Q: The target is an AlpA family phage regulatory protein from Pseudomonadota, possibly just one domain of it.

Target sequence: MVSPLLRRPKVQSASGLSRSTLYLRISQGLWTKPVSLGGRSVAWPESEIMALNAARIAGLPNDEVRLLVKQLEAARSQIAKGVSSNEKAKL

Starting nanobody, numbered sequentially along the chain: EVQLVESGGGLVQPGGSLRLSCAASGYTDEILFMGWYRQAPGKGREFVAAITRSGSAVYADSVKGRFTISRDNSKNTVYLQMNSLRAEDTAVYYCAALRIGPGLTRYWGQGTQVTVSS

The two are predicted to dock like this:
């Protein structure tokens, strides 16, 4: 299963974050790093935005949010490895 | 869907040690990480430690250096080794699992009492 990729303006509207707050959270390990679309373009999987929003809504402590971010980024590698096989990727 | 069963709680003197276990069963395929929270009387539930399937761990500042979380993936079990216990560690300890699906789902065990008293 592959999530839609959302550009920064849609990430901001979906999360309620300003541009500067979004990148501050990335630097603090509290948001996933963007995926390159080629050139200067970046995006985020929608599923990650939904998970990070849910974590904030549920009040997860920052240490758990950082662990969630690491897991979400690691899941990207499993999706890439599964794209050429018969097994579906899981997040 | 996911069931968590804690064990290993008890009464221990200050400076002592206990090892908590939490076995997960049911639909465990998409558990992102498991961990421990604790709740002292009259207080909210507070984060203690969590560990991923790959073994990455995070700890609350209040327990760093004294507690170690580990896991046995073949048994879907996480452990909390608690050393140098203090009276302030007295609480009900809850195993927790975070599962990804359409969103995030948190599962809780029923809790195990840890009492640190002379």
């Amino acid at each position: 299963m592959v999530s839609p990729l959302l550009r920064r303006p849609k990430v901001q509207s979906a999360s309620g974050l300003s541009r500067s707050t979004l990148y501050l959270r990335i630097s603090q390990g509290l948001w996933t790093k963007p995926v390159s679309l080629g050139g200067r373009s970046v995006a985020w999987p929608e599923s990650e935005i939904m998970a990070l929003n849910a974590a904030r809504i549920a009040g997860l402590p920052n240490d758990e949010v950082r662990l969630l971010v690491k897991q979400l980024e690691a899941a990207r590698s499993q999706i890439a490895k599964g794209v050429s096989s018969n097994e579906k990727a899981k997040l | 869907e996911v069931q968590l069963v804690e064990s290993g709680g008890g009464l221990v003197q200050p400076g002592g040690s206990l090892r908590l276990s939490c076995a997960a069963s049911g639909y465990t395929d998409e558990i992102l990480f498991m961990g421990w929270y604790r709740q002292a009387p009259g207080k909210g539930r507070e984060f203690v430690a969590a560990i991923t399937r790959s073994g990455s761990a995070v700890y609350a500042d209040s327990v760093k250096g004294r507690f170690t979380i580990s896991r046995d993936n073949s048994k879907n079990t996480v452990y909390l080794q608690m050393n140098s216990l203090r009276a302030e560690d007295t609480a009900v300890y809850y195993c927790a699992a975070l599962r990804i699906g359409p969103g995030l789902t948190r599962y809780w065990g029923q809790g195990t009492q840890v009492t640190v008293s002379s």

A: Structures and outcomes here are computed rather than measured, with changes in binding reflecting how a prediction model scores each variant's interface.

Q: What happens with binder leucine 32 to phenylalanine in CDR1 and leucine 98 to histidine in CDR3?

A: The variant ranks worse. Leu32 lies against target Gln71 and makes a backbone hydrogen bond to it, while Leu98 grazes target Leu60. The variant cannot be placed reliably, so contacts don't explain the loss.

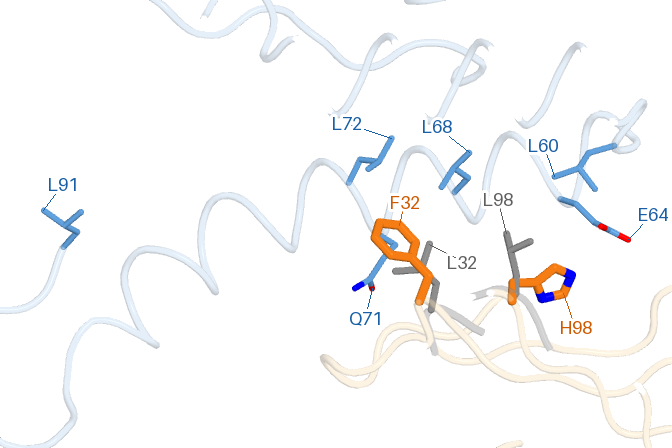
Leucine 32 to phenylalanine and leucine 98 to histidine near target Leu60 and Gln71, with old side chains gray, new ones orange and target residues blue. These views use one predicted model apiece and draw its polar contacts as dashes; only those that persist from model to model count as bonds in the text.

Q: And tyrosine 27 to methionine with phenylalanine 33 to leucine, both in CDR1?

A: The predicted effect is negative. Tyr27 has no consistent contact, but Phe33 rests on target Glu64, Leu67 and Leu68. Leucine may cover that helical patch less well, though the new pose is too uncertain to tell.

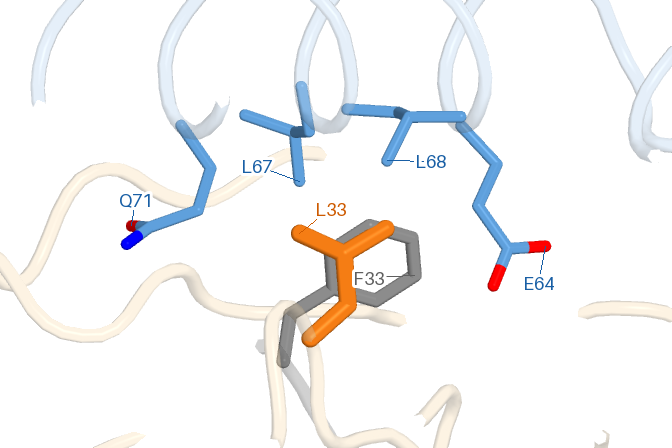
Phenylalanine 33 to leucine, with target Glu64, Leu67 and Leu68.

Q: What about valine 58 to glutamate in CDR2 and isoleucine 100 to tyrosine in CDR3?

A: Predicted affinity rises, and this becomes the baseline. Val58 touches target Asp63 and Leu67. Glutamate keeps the Leu67 contact and forms a salt bridge with target Lys70, despite sitting near Asp63's like charge. Ile100 only brushes target Leu72, whereas tyrosine settles against target Ala51. Either gain may offset the loss of Leu32's hydrogen bond and of framework Phe47's contact with target Pro61.

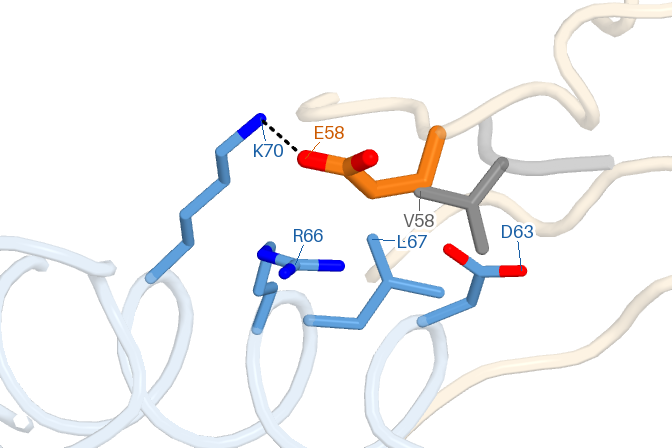
Valine 58 to glutamate, with target Asp63, Leu67 and Lys70.

Q: How do phenylalanine 33 to tyrosine and, in CDR3, leucine 104 to asparagine fare?

A: They rank far worse, with no dependable pose. In the baseline, Phe33 meets target Glu64 and Leu67, and Leu104 covers target Ala54, Ala55 and Leu60. Both edits bring polar groups to largely nonpolar contacts, a plausible cost.

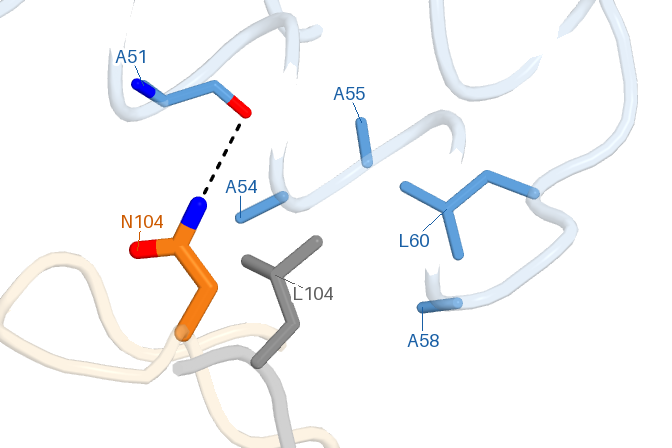
Leucine 104 to asparagine, with target Ala54, Ala55 and Leu60.

Q: Suppose CDR2 takes threonine 52 to leucine and serine 54 to leucine?

A: Predicted affinity falls sharply. Thr52 sits against target Leu67 and Gln71, and Ser54 skims target Gln71 and Ala74. Larger side chains might crowd this helix, but no trustworthy pose emerges to show it.

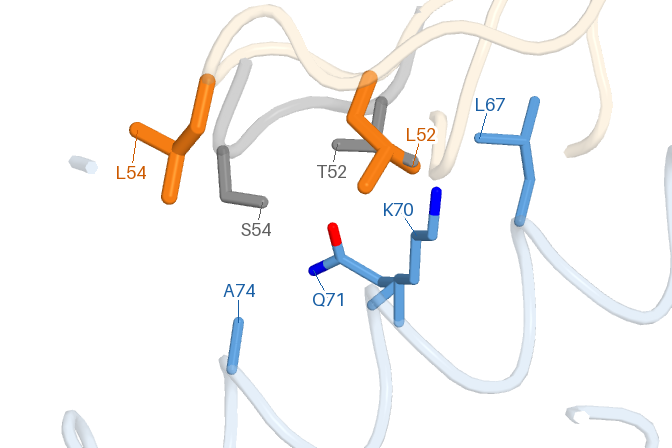
Threonine 52 to leucine and serine 54 to leucine, with target Leu67, Gln71 and Ala74.

Q: What about alanine 57 to threonine in CDR2 with leucine 104 to phenylalanine?

A: The pair ranks far better and is carried forward. Ala57 hardly reaches target Leu67 and Lys70, while Thr57 makes a backbone hydrogen bond to Lys70. Phe104 keeps leucine's contacts with target Ala54, Ala55 and Leu60 and adds Ala58. Alanines leave a shallow nonpolar surface that a broad ring can plausibly cover well. Binder Glu58 also comes against target Asp63. The edits share the credit.

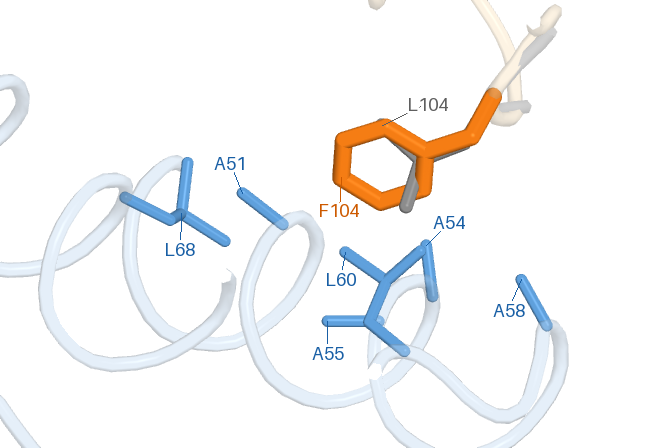
Leucine 104 to phenylalanine, with target Ala54, Ala55, Ala58 and Leu60.

Q: And leucine 32 to phenylalanine with tyrosine 100 to arginine?

A: This is inferior by the score. Phe32 lies against target Leu68, Gln71 and Leu91, improving on leucine's faint contacts. But Arg100 trades tyrosine's contact with target Ala51 for glancing ones with Met50, Ala51, Ala54 and Leu91. A charge may suit those nonpolar neighbours poorly, though Phe32 could also be responsible.

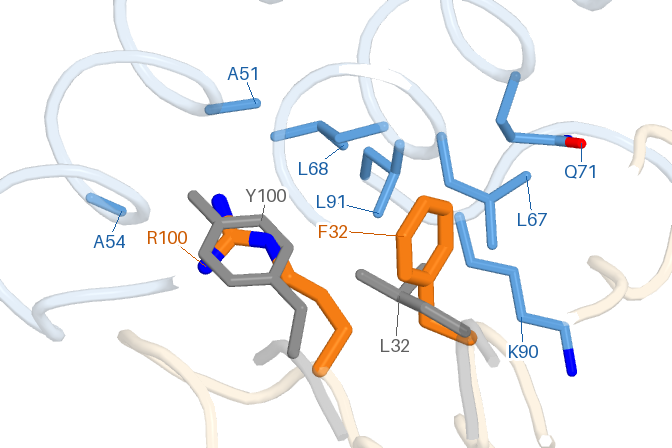
Leucine 32 to phenylalanine and tyrosine 100 to arginine, with target Ala51, Leu68, Gln71 and Leu91.

Q: What do serine 54 to isoleucine and phenylalanine 104 to isoleucine do?

A: They are predicted to be very damaging. Ser54 now hydrogen bonds to target Gln71 through both backbone and side chain, and isoleucine merely leans on Gln71 and Ala74. Ile104 keeps target Ala54 and Ala58 but loses Ala55 and Leu60. Both losses could contribute.

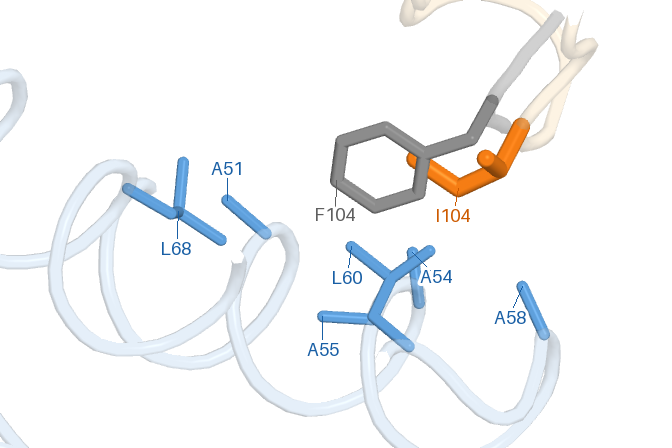
Phenylalanine 104 to isoleucine, with target Ala54, Ala55, Ala58 and Leu60.

Q: What if phenylalanine 104 to isoleucine comes with phenylalanine 33 to asparagine?

A: The variant ranks far worse, and its placement is unreliable. It removes the rings covering target Glu64 and Leu67 and the alanine-rich patch, so lost nonpolar contact is a reasonable guess.

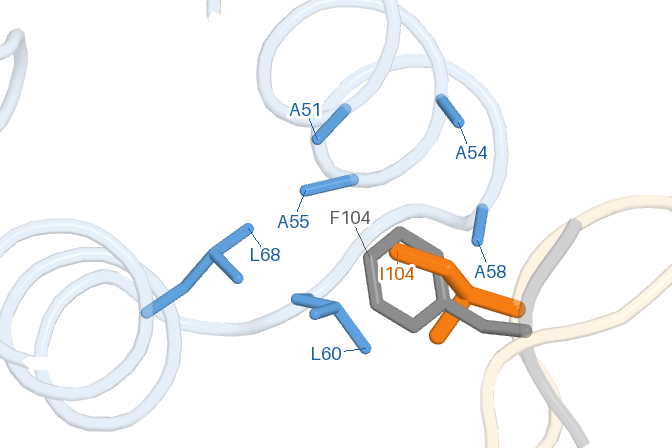
Phenylalanine 104 to isoleucine, shown with target Ala54, Ala55, Ala58 and Leu60.

Q: How about serine 56 to leucine in CDR2 and proline 102 to glycine in CDR3?

A: The predicted effect is positive, making this the baseline. Leu56 rests against target Lys70 as serine does, position 102 has no lasting contact either way, and Ser54 loses its backbone bond to target Gln71. The contacts don't explain the gain. Leucine may cover more of the lysine's hydrocarbon stem, or glycine may relax the loop.

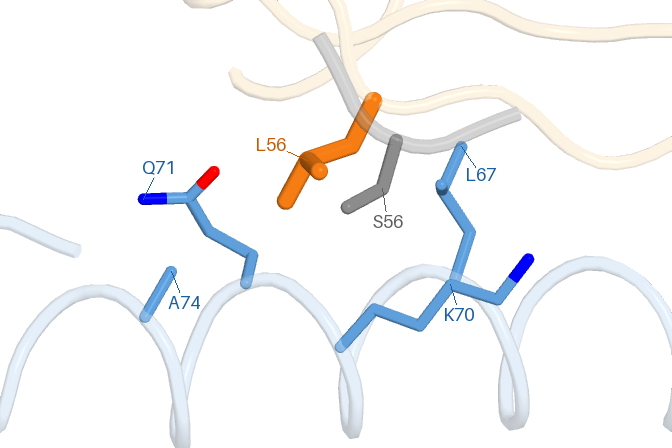
Serine 56 to leucine, with target Leu67 and Lys70.

Q: And leucine 32 to isoleucine with phenylalanine 33 to arginine?

A: Predicted affinity drops steeply. Ile32 keeps leucine's contact with target Leu91 and adds a backbone hydrogen bond to Gln71. Arg33 still touches target Glu64 and Leu67, forms a salt bridge with Glu64, and hydrogen bonds to its backbone and to Gln71. However, it loses phenylalanine's contact with target Leu68. The new polar bonds may not repay the cost of burying a charge beside leucines.

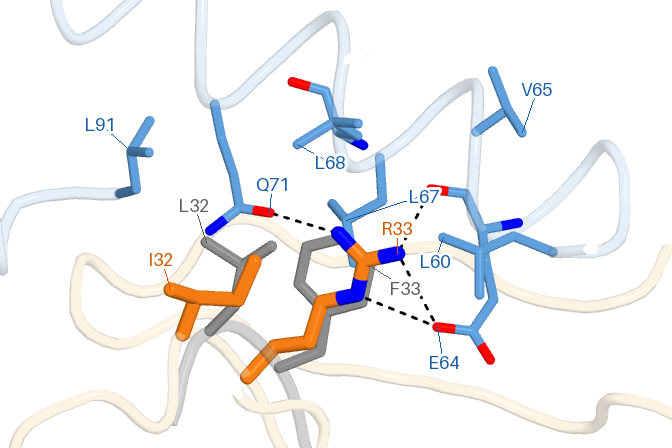
Phenylalanine 33 to arginine and leucine 32 to isoleucine, with target Glu64, Leu67, Leu68, Gln71 and Leu91.

Q: What about phenylalanine 33 to valine and tyrosine 100 to leucine?

A: They are far inferior by the score. Phe33 spans target Glu64, Leu67 and Leu68, and Tyr100 meets target Ala51 and Leu91. The replacements are nonpolar but smaller, hinting that size matters, although the pose is too doubtful to confirm it.

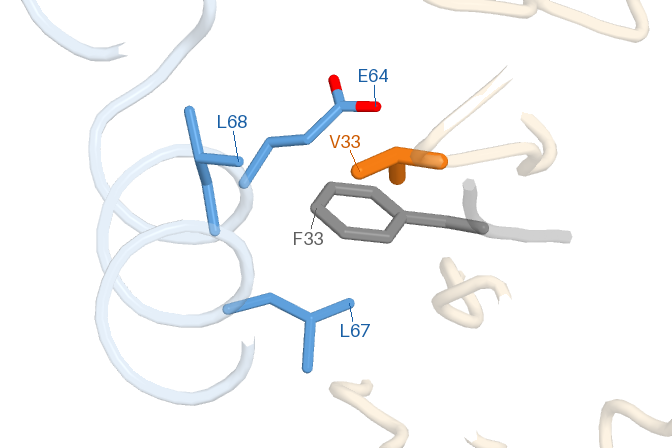
Phenylalanine 33 to valine, with target Glu64, Leu67 and Leu68.

Q: How does CDR2 take isoleucine 51 to arginine and tyrosine 59 to phenylalanine?

A: The pair is predicted to be tolerated, and the baseline stays. Before and after, position 51 only grazes target Leu67 and position 59 target Asp63. Such marginal contacts probably ask little of a side chain.

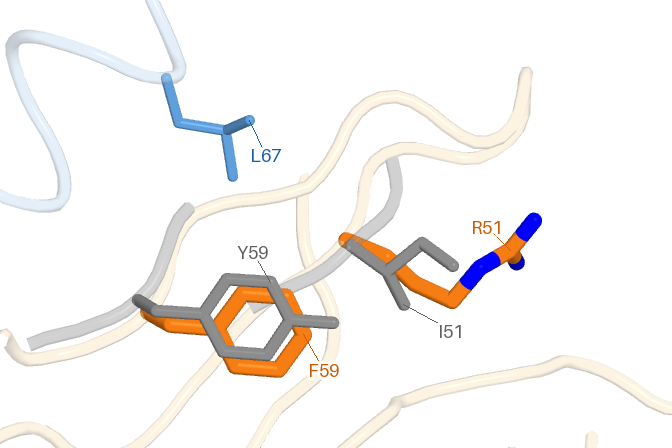
Isoleucine 51 to arginine and tyrosine 59 to phenylalanine, with target Leu67.

Q: And phenylalanine 33 to glycine with phenylalanine 104 to leucine?

A: This ranks far worse, with no credible placement. Glycine leaves no side chain to cover target Leu67 and Leu68, while leucine offers the alanine patch less surface. Either change could be the cause.

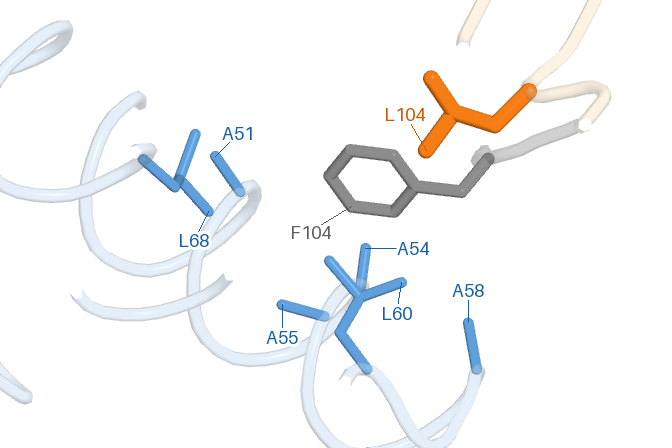
Phenylalanine 104 to leucine, laid onto the earlier design's pose, with target Ala54, Ala55, Ala58 and Leu60.

Q: What comes of leucine 32 to valine and serine 54 to aspartate?

A: Predicted affinity is about unchanged, so neither is kept. Valine preserves the contact with target Leu91, and aspartate turns serine's now faint touch on target Gln71 into a hydrogen bond. Binder Thr52 gains contact with Gln71 while Phe104 loses target Ala58, so the shifts may cancel.

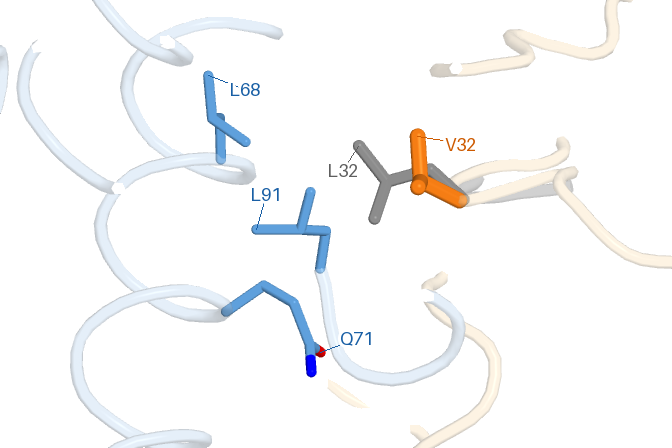
Leucine 32 to valine, with target Gln71 and Leu91.

Q: What about tyrosine 100 to isoleucine with phenylalanine 104 to leucine?

A: The predicted effect is negative. Ile100 keeps target Leu91 but loses Ala51, and Leu104 keeps target Ala54, Ala58 and Leu60 but loses Ala55. Thinner coverage of this helix may be the reason.

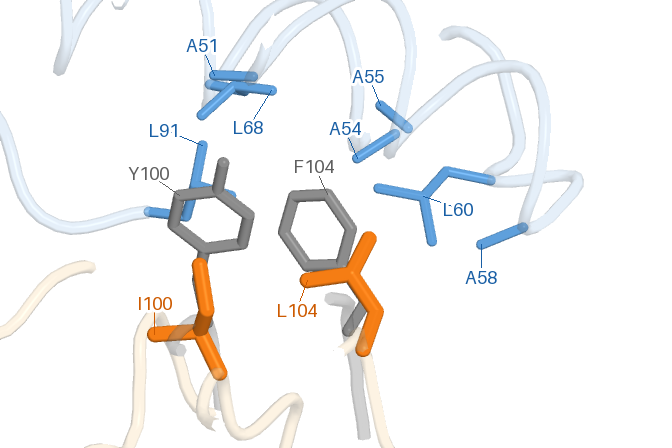
Phenylalanine 104 to leucine and tyrosine 100 to isoleucine, with target Ala51, Ala55 and Leu91.

Q: And isoleucine 51 to valine with threonine 57 to isoleucine?

A: The variant ranks about the same and is set aside. Position 51 still skims target Leu67. Ile57 retains the hydrogen bond to target Lys70, which uses the backbone and so needs no threonine hydroxyl. A new backbone bond between binder Asp29 and target Lys90 brings no evident benefit.

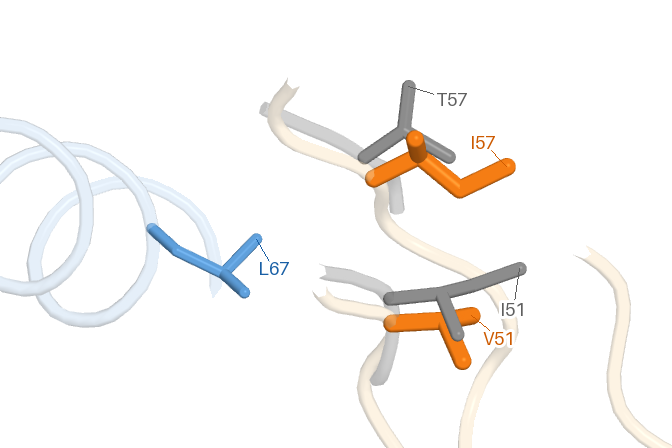
Threonine 57 to isoleucine and isoleucine 51 to valine, with target Leu67.

Q: How do glutamate 30 to asparagine in CDR1 and phenylalanine 104 to tyrosine compare?

A: They are level by the score, leaving the baseline in place. Neither residue at 30 engages the target consistently. Tyr104 keeps phenylalanine's contacts and adds a hydrogen bond to the backbone of target Ala51, suggesting that the ring matters more than the hydroxyl.

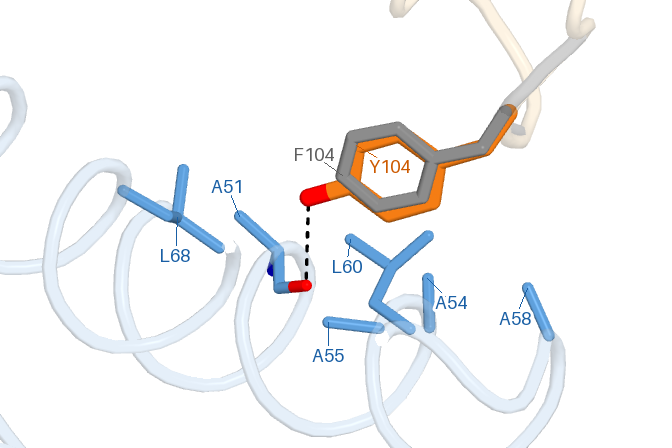
Phenylalanine 104 to tyrosine, with target Ala51, Ala54, Ala55, Ala58 and Leu60.

Q: What about tyrosine 100 to isoleucine with phenylalanine 104 to tryptophan?

A: The predicted effect is neutral, and the baseline holds. Ile100 loses tyrosine's contacts with target Ala51 and Leu91, while Trp104 covers target Ala54, Ala55, Ala58 and Leu60 as phenylalanine does. The earlier Ile100 variant ranks worse and differs only in having Leu104, which points to a preference for an aromatic ring here.

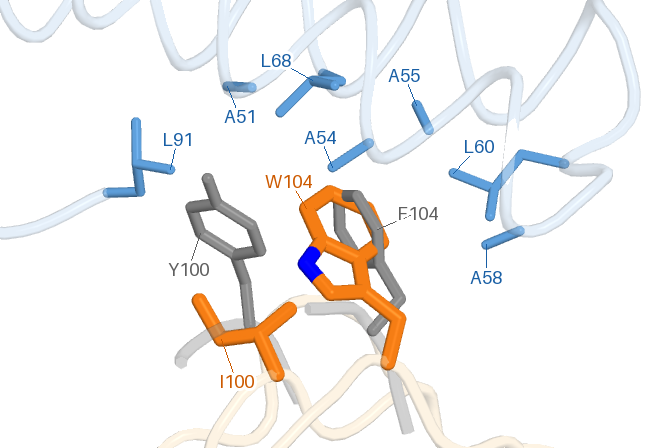
Phenylalanine 104 to tryptophan and tyrosine 100 to isoleucine, with target Ala54, Ala55, Ala58, Leu60 and Leu91.

Q: Which design is best overall?

A: The one carrying Leu56, Thr57, Glu58, Tyr100, Gly102 and Phe104. It ranks far better than the start, and its predicted interface is moderately confident.

Final sequence: EVQLVESGGGLVQPGGSLRLSCAASGYTDEILFMGWYRQAPGKGREFVAAITRSGLTEYADSVKGRFTISRDNSKNTVYLQMNSLRAEDTAVYYCAALRYGGGFTRYWGQGTQVTVSS

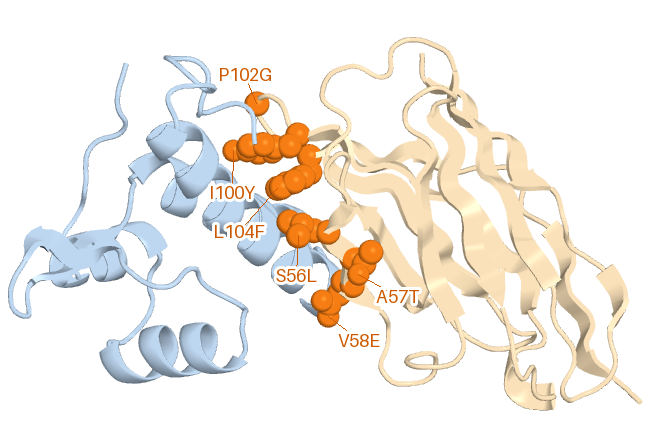
The whole final complex, with the target pale blue, the binder pale orange and side chains that differ from the start as orange spheres.

Q: What does this target want from a binder?

A: The predictions favor aromatic rings on two helical patches. Binder position 104 covers target Ala54, Ala55, Ala58 and Leu60, where phenylalanine, tyrosine and tryptophan all appear suitable. Binder Phe33 covers target Glu64, Leu67 and Leu68, and every variant replacing it ranks lower, though always with another edit present. Binder Leu32, Leu98 and Tyr100 add contact with target Leu91, Leu60 and Ala51.

Polar partners surround these patches. Target Glu64 takes a hydrogen bond from framework Tyr37 and a salt bridge from CDR3 Arg106, with framework Phe47 alongside, though none of these is varied. Target Lys70 meets the binder's Glu58 charge, Thr57 backbone and Leu56 side chain.

The predictions lean against smaller or more polar residues at 33, non-aromatic ones at 104, and bulky nonpolar ones at 52 and 54. Extra hydrogen bonds or salt bridges do not appear to make up for lost nonpolar coverage.